A binder to this bacterial peptidyl-prolyl cis-trans isomerase had to satisfy two kinds of chemistry at once: a hydrophobic, largely aromatic pocket and a rim of charged and polar loops. Binding was judged throughout from computed structures and outcomes, never from measurements.

Target sequence: MSTISDVSSKAFTQNPYNQGIKNAAEGKKFLEENKHKSEVETTESGLQYKVIKKGSGRNPKASDEVEVHYRGTLLNGQEFDSSYQRNKSTTFKLDQVIAGWTEGLQKMSKGSKFEFYIPPELAYGKMGTMGKIGPNATLIFEVELLDIKH

Starting nanobody: QVQLVESGGGLAQAGGSLRLSCAASGRTLDEFDMAWFRQPPGKEREFVAAGSSDGDSTYYADSVKGRFTISRDNAKNTVYLQMNSLKPEDTAVYYCAAKIVLSRNGLDDFPYWGQGTQVTVSS

Structure prediction before any mutation:
């Protein structure tokens, strides 16, 4: 009898165990080197970010909806998602997205643009997700905060 | 907030074909990973097929691989399940499900669901 969890581990996971080990090692190395760059801040959770453009006004709370433009890539530069590619902004409930976004966007004010370097434990972890994001993947996001909807 | 409505279910003979549609409203499907699940009579809901938001990756349960095809038409904001070589064990209520790529939800956890459409395959 198949359960949803059994099917998910077999059906969605396209990256074998060895890919997860490789991704974890490459991610740890990248984040260790990246945290020493002068423009990069590291939080207690291990999230890293740099401010590309300052904004003004309030920051969103976790309970808010946010409107953004964003681009997400793997460490090898492969793009897995982009609102710019769709030519339209995207709205998210901030408490329903990956943890690195929930934390990170609360550091942004309206009009700002940050680059985030998100370890897998703040993203999709050991399982990864559909498409290009495999197990233990560290993700890079460029996020422009356009609006906050309370 | 996206709403999903399935259609195209009905009665089929073994060996026949059906095509299910899942029409989305409220948001465009290019933001979502999409999936089909089914619940056979007296059994738990099980995964059938999934497709990534960019259309590049598709996934199928072993029981349907080679017989079913998930596809999407972004102009019509609709995802499809083409079901060929139907078997009596394909009898189930079929559900369309969606999640945003950035969702905290895990691989098997979809927050948006349609109401379901009944497929009955007779021998």
């Amino acid at each position: 009898m198949s359960t949803i969890s059994d099917v998910s581990s077999k059906a969605f996971t396209q990256n074998p165990y060895n890919q997860g080990i490789k991704n974890a090692a490459e991610g740890k190395k990248f984040l260790e080197e990246n945290k020493h760059k002068s423009e990069v801040e590291t939080t207690e959770s291990g999230l890293q970010y740099k401010v590309i453009k300052k904004g003004s006004g309030r920051n969103p709370k976790a309970s808010d909806e946010v409107e953004v433009h964003y681009r997400g890539t793997l460490l090898n530069g492969q793009e897995f998602d982009s609102s710019y590619q769709r030519n339209k902004s995207t709205t998210f409930k901030l408490d329903q997205v990956i943890a690195g976004w929930t934390e990170g966007l609360q550091k942004m004010s309206k009009g700002s643009k940050f680059e985030f370097y998100i370890p897998p434990e703040l993203a999709y972890g050991k399982m990864g997700t559909m498409g290009k994001i495999g197990p233990n993947a560290t993700l890079i996001f460029e996020v422009e905060l356009l609006d906050i909807k309370h | 907030q996206v709403q999903l409505v399935e259609s195209g279910g009905g009665l089929a003979q073994a060996g026949g074909s059906l095509r299910l549609s899942c029409a989305a409203s409220g948001r465009t499907l290019d933001e979502f990973d999409m999936a089909w699940f089914r619940q056979p009579p007296g059994k738990e809901r099980e995964f059938v097929a999934a497709g990534s938001s960019d259309g590049d990756s598709t996934y199928y349960a072993d029981s349907v691989k080679g017989r079913f095809t998930i596809s999407r038409d972004n102009a019509k904001n609709t995802v499809y399940l083409q079901m060929n070589s139907l078997k009596p064990e394909d009898t189930a209520v079929y559900y369309c499900a969606a999640k945003i790529v950035l969702s905290r939800n895990g691989l098997d956890d979809f927050p948006y669901w349609g109401q379901g459409t009944q497929v009955t395959v007779s021998s």

Numbering ran sequentially along each chain rather than by an antibody scheme. The nanobody's CDR3 placed L102 among target Y70, F92, V97, W101 and F141, while CDR1 and CDR2 met the rim. Each mutant of the nanobody was compared with the parent sequence, the best design up to that point.

The first mutant combined D to F at position 54, removing a CDR2 salt bridge with target K132, and I to V at position 100, which lay against target F92. It was predicted to destabilize the complex. The binder shifted, bringing F54 against target F80 and D81, while V100 kept its predecessor's contact. The new packing may not have repaid the lost charge pair.

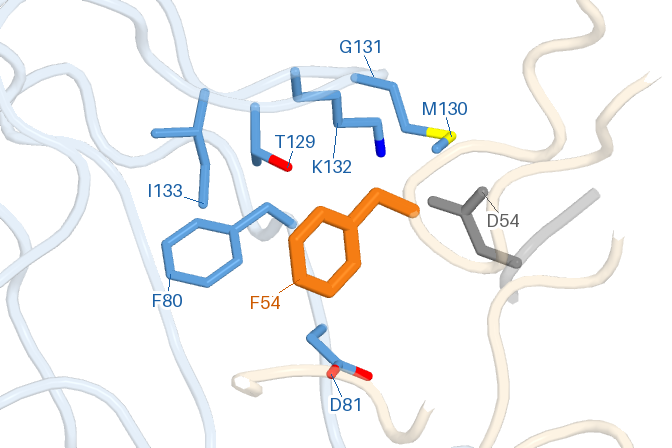
D to F at position 54 near target F80, D81 and K132, with the old binder overlaid on the new pose (old side chain gray, new orange, target blue). In every panel, a dashed line is a polar contact in that particular model; the description keeps to bonds found in a majority of the models.

In CDR3, S to A at position 103 accompanied R to I at position 104. S103 had only grazed the target, whereas R104 hydrogen-bonded to target Q96, V97 and T102. Strong destabilization was predicted, and no reliable binding arrangement emerged. Loss of the arginine's polar contacts was the likelier cause.

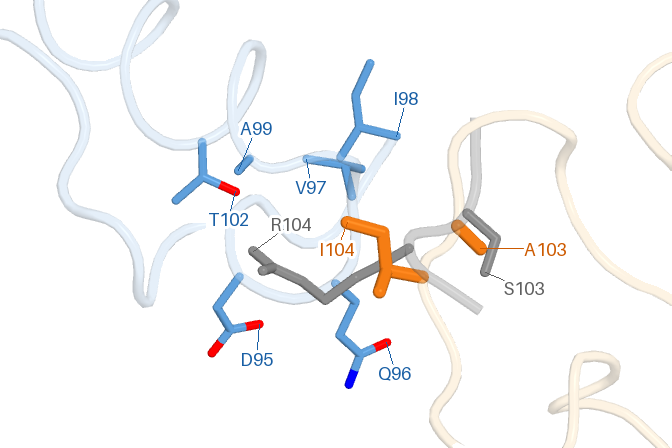
S to A at position 103 and R to I at position 104, beside target Q96, V97 and T102.

D to S at position 30 and V to A at position 101 shortened side chains resting on target R86 and D81, respectively. The pair was predicted to destabilize the complex greatly. The binder could not be placed with confidence, leaving the individual effects unresolved.

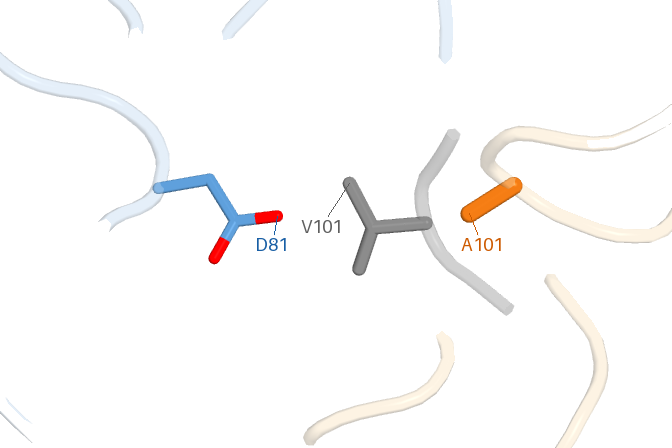
V to A at position 101, near target D81.

L to F at position 107 enlarged a CDR3 residue that contacted target F12, M127 and T129. Predicted stability was essentially unchanged, and the parent sequence was retained. The ring lay against target I4, S8 and F12, apparently trading one set of contacts for a comparable one.

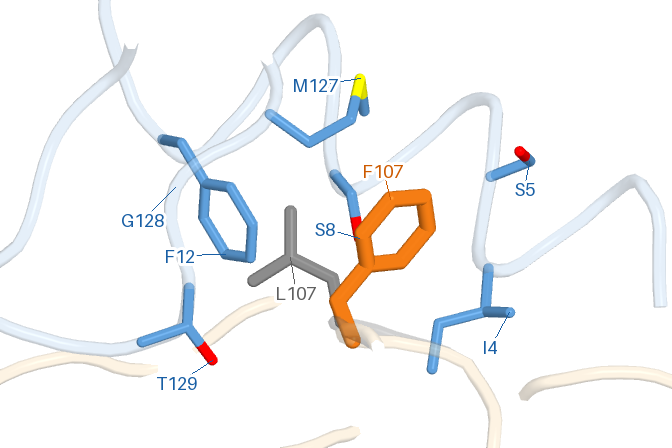
L to F at position 107, among target I4, S8, F12, M127 and T129.

D to S at position 33, which touched target M130, was paired with D to N at position 54, a partner of target K132. The prediction was a large destabilization, with no dependable placement. Neutralizing D54 removed its capacity for a salt bridge, although either substitution could have been responsible.

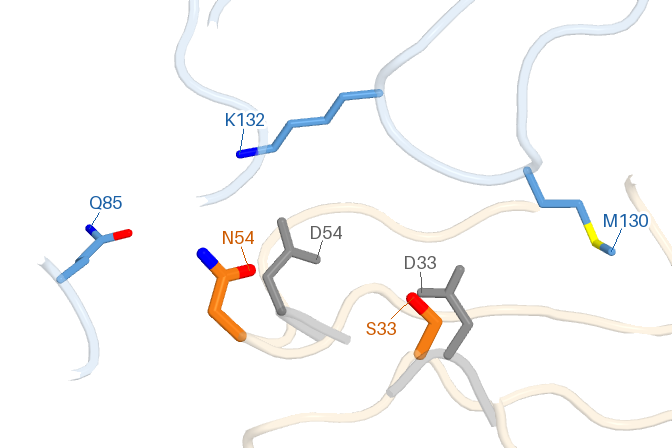
D to S at position 33 and D to N at position 54, near target M130 and K132.

On its own, I to D at position 100 replaced the side chain resting on target F92. This was predicted to destabilize the complex severely. D100 made no lasting contact, and binder R27 lost its hydrogen bond to target T91. A short carboxylate probably could not replace hydrocarbon against an aromatic ring.

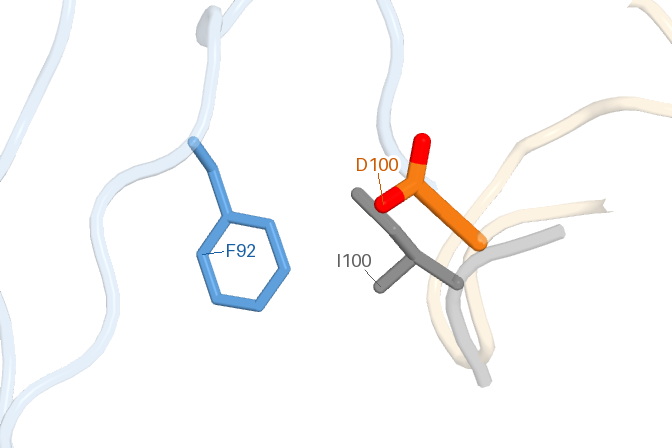
I to D at position 100, beside target F92.

Another mutant joined Y to M at position 59 with S to Y at the lightly engaged position 103. Y59 had contacted target F12 and M130 and hydrogen-bonded to the backbone of G131. Predicted stability fell sharply, and the binder's position became uncertain. Crowding within CDR3 was one possible reason, but neither substitution was isolated.

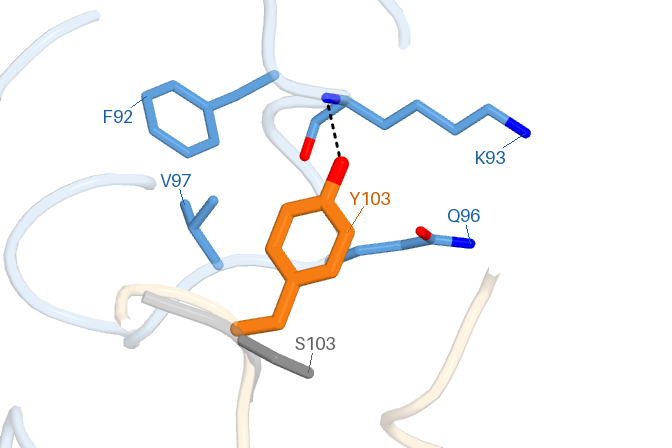
S to Y at position 103, near target F92, K93, Q96 and V97.

S to A at position 52, which skimmed target M130 and G131, was combined with Y to R at position 59, whose tyrosine engaged both. The predicted complex was about as stable as before, so the parent sequence stood. In a shifted pose, A52 met target M130, R59 found no consistent partner, and the D54 salt bridge disappeared. New contacts, including binder E31 with target T90, may have compensated.

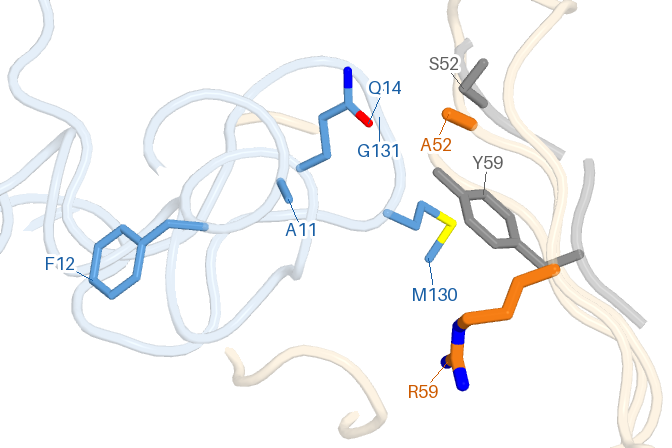
S to A at position 52 and Y to R at position 59, near target F12, M130 and G131.

R to I at position 104 was then examined alone, removing the arginine that bonded to target Q96, V97 and T102. It was predicted to destabilize the complex drastically, leaving no credible arrangement. This substitution was therefore enough to account for the earlier result with A103, probably because an isoleucine side chain cannot donate hydrogen bonds.

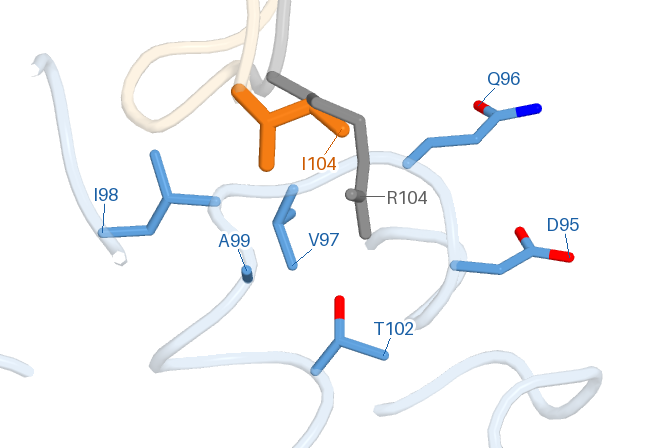
R to I at position 104, beside target Q96, V97 and T102.

I to E at position 100 and V to N at position 101 made the residues facing target F92 and D81 polar. A large loss of stability was predicted, and the docking was unreliable. As with D100, charge beside the aromatic pocket was a plausible liability.

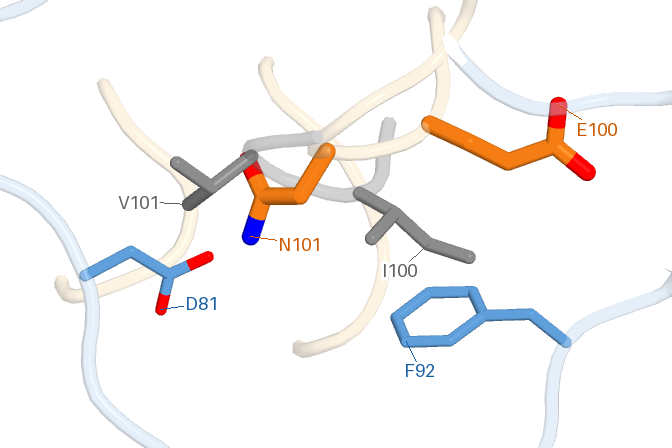
I to E at position 100 and V to N at position 101, near target F92 and D81.

D to Y at position 33, next to target M130, came with V to P at position 101, whose backbone hydrogen-bonded to target Y124. Together they were predicted to be strongly destabilizing, and no convincing complex formed. Proline lacks a backbone NH and could have distorted CDR3, though the bulk of Y33 may also have mattered.

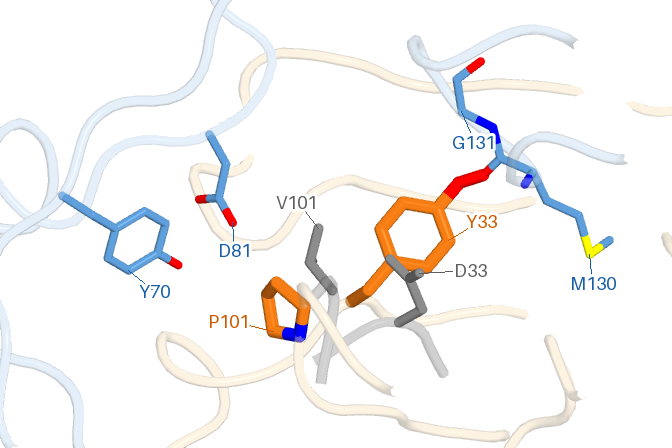
D to Y at position 33 and V to P at position 101, near target Y70, D81 and M130.

R to N at position 27 altered a CDR1 residue that hydrogen-bonded to the backbone of target T91. The mutant was predicted to destabilize the complex. N27 kept no regular contact, presumably because it was too short to reach.

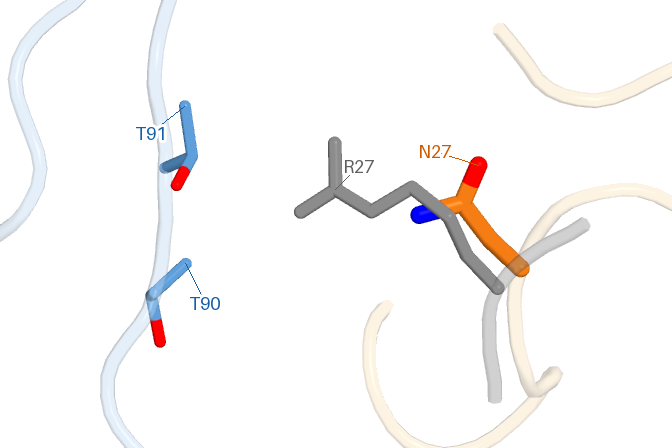
R to N at position 27, near target T90 and T91.

Y to S at position 112 changed a CDR3 residue with no persistent target contact. It was predicted to stabilize the complex, and this mutant became the parent sequence. S112 also stayed clear of the target, but framework residue F47 gained contacts with target S2 and T3, and binder D62 formed a salt bridge with target K10. Binder Y59 meanwhile released target F12 and G131. The benefit seemed indirect, and the contacts did not reveal how it arose.

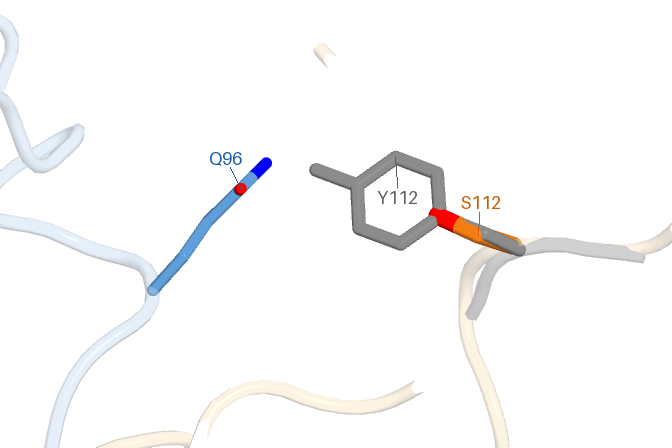
Y to S at position 112, with target Q96.

With S112 in place, D to V at position 33 and A to V at position 50 altered residues lying against target M130. The calculation indicated pronounced destabilization. V33 disengaged, V50 only brushed the methionine, and binder F47 lost target S2 and T3. Branched side chains may have fitted poorly here.

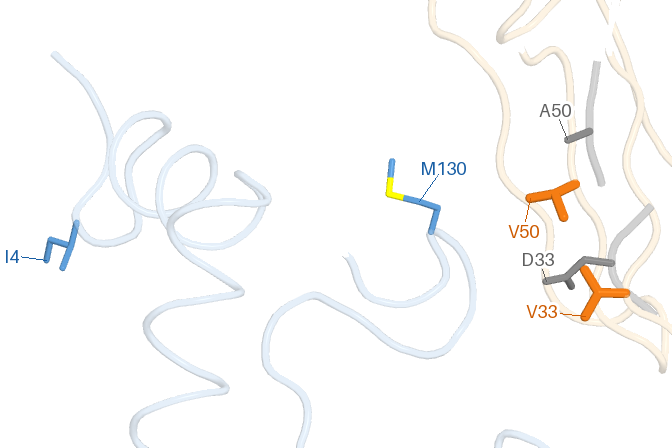
D to V at position 33 and A to V at position 50, near target I4 and M130.

D to Y at position 30, against target R86, was combined with D to E at position 54, opposite target K132. This mutant was predicted to destabilize the complex substantially. Y30 still met R86, but E54 scarcely reached K132, and the bridge from binder D62 to target K10 was lost. Charge alone seemed insufficient to preserve the pairing at position 54.

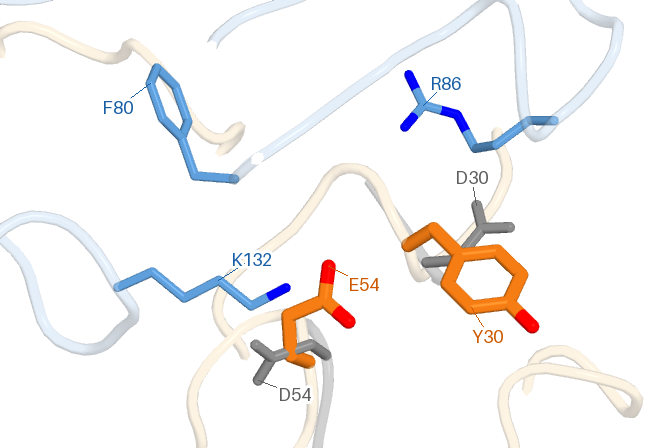
D to Y at position 30 and D to E at position 54, near target F80, R86 and K132.

R to K at position 27, the hydrogen-bond partner of target T91, accompanied S to T at position 52, at the fringe of target M130. Stabilization was predicted, and both substitutions entered the parent sequence. K27 preserved the hydrogen bond, T52 settled against M130, and binder Y59 regained its bond to target G131. The added methyl group plausibly improved packing, but the two effects were not separated.

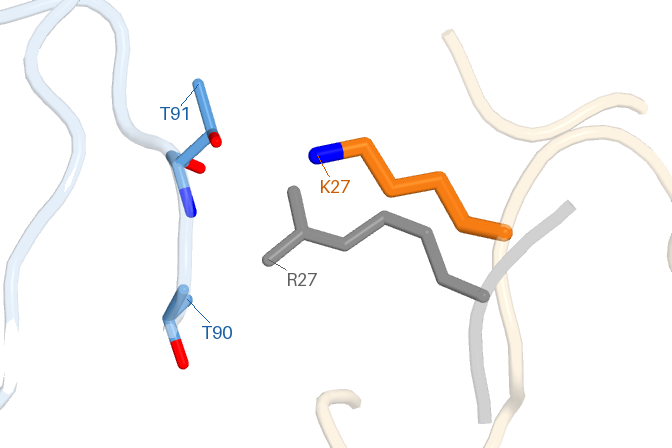
R to K at position 27, near target T90 and T91.

D to Y at position 56 removed a salt bridge with target K132, while Y to W at position 59 enlarged a residue touching target V7, M130 and G131. The complex was predicted to be far less stable, with no trustworthy pose. The lost charge, the larger ring or both could have contributed.

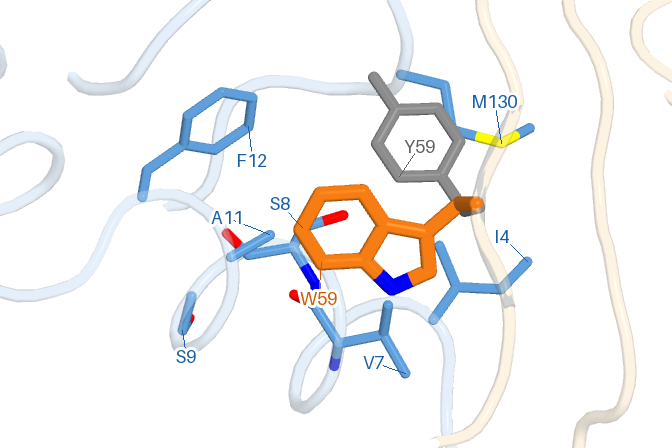
Y to W at position 59 near target V7, F12 and M130, with the mutant overlaid on the earlier pose.

The best design thus carried K27, T52 and S112. It was predicted to form a much more stable complex than the starting nanobody, although confidence in its interface was moderate.

Final sequence: QVQLVESGGGLAQAGGSLRLSCAASGKTLDEFDMAWFRQPPGKEREFVAAGTSDGDSTYYADSVKGRFTISRDNAKNTVYLQMNSLKPEDTAVYYCAAKIVLSRNGLDDFPSWGQGTQVTVSS

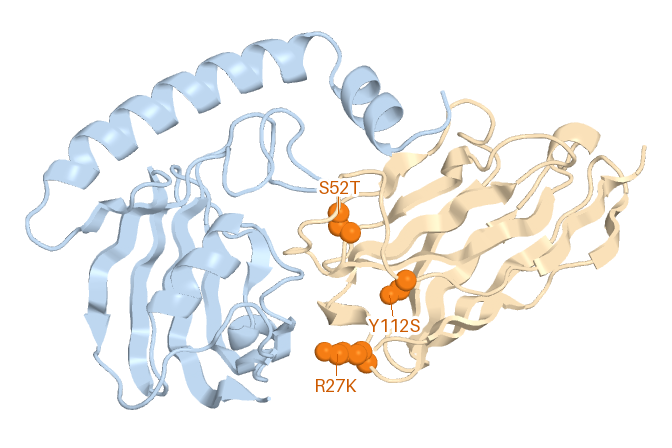
The final complex, with the target pale blue, the binder pale orange and the substituted side chains as orange spheres.

Overall, the predictions favored a hydrophobic CDR3 tip secured by polar contacts. Binder L102, never varied, filled the aromatic pocket, while I100 covered target F92 and R104 bonded to the segment from target D95 to T102. An aspartate at position 100 or an isoleucine at position 104 was enough to lower predicted stability sharply. Position 27 favored a long, basic side chain reaching target T91, position 107 accepted leucine or phenylalanine, and position 112 favored serine over tyrosine.

Evidence elsewhere came from paired substitutions and was less certain. It supported keeping binder V101, D30 near target R86, D54 and D56 opposite target K132, and compact D33, A50 and T52 around target M130. The predictions argued chiefly against placing charge beside the aromatic pocket or removing the polar groups that reached its rim.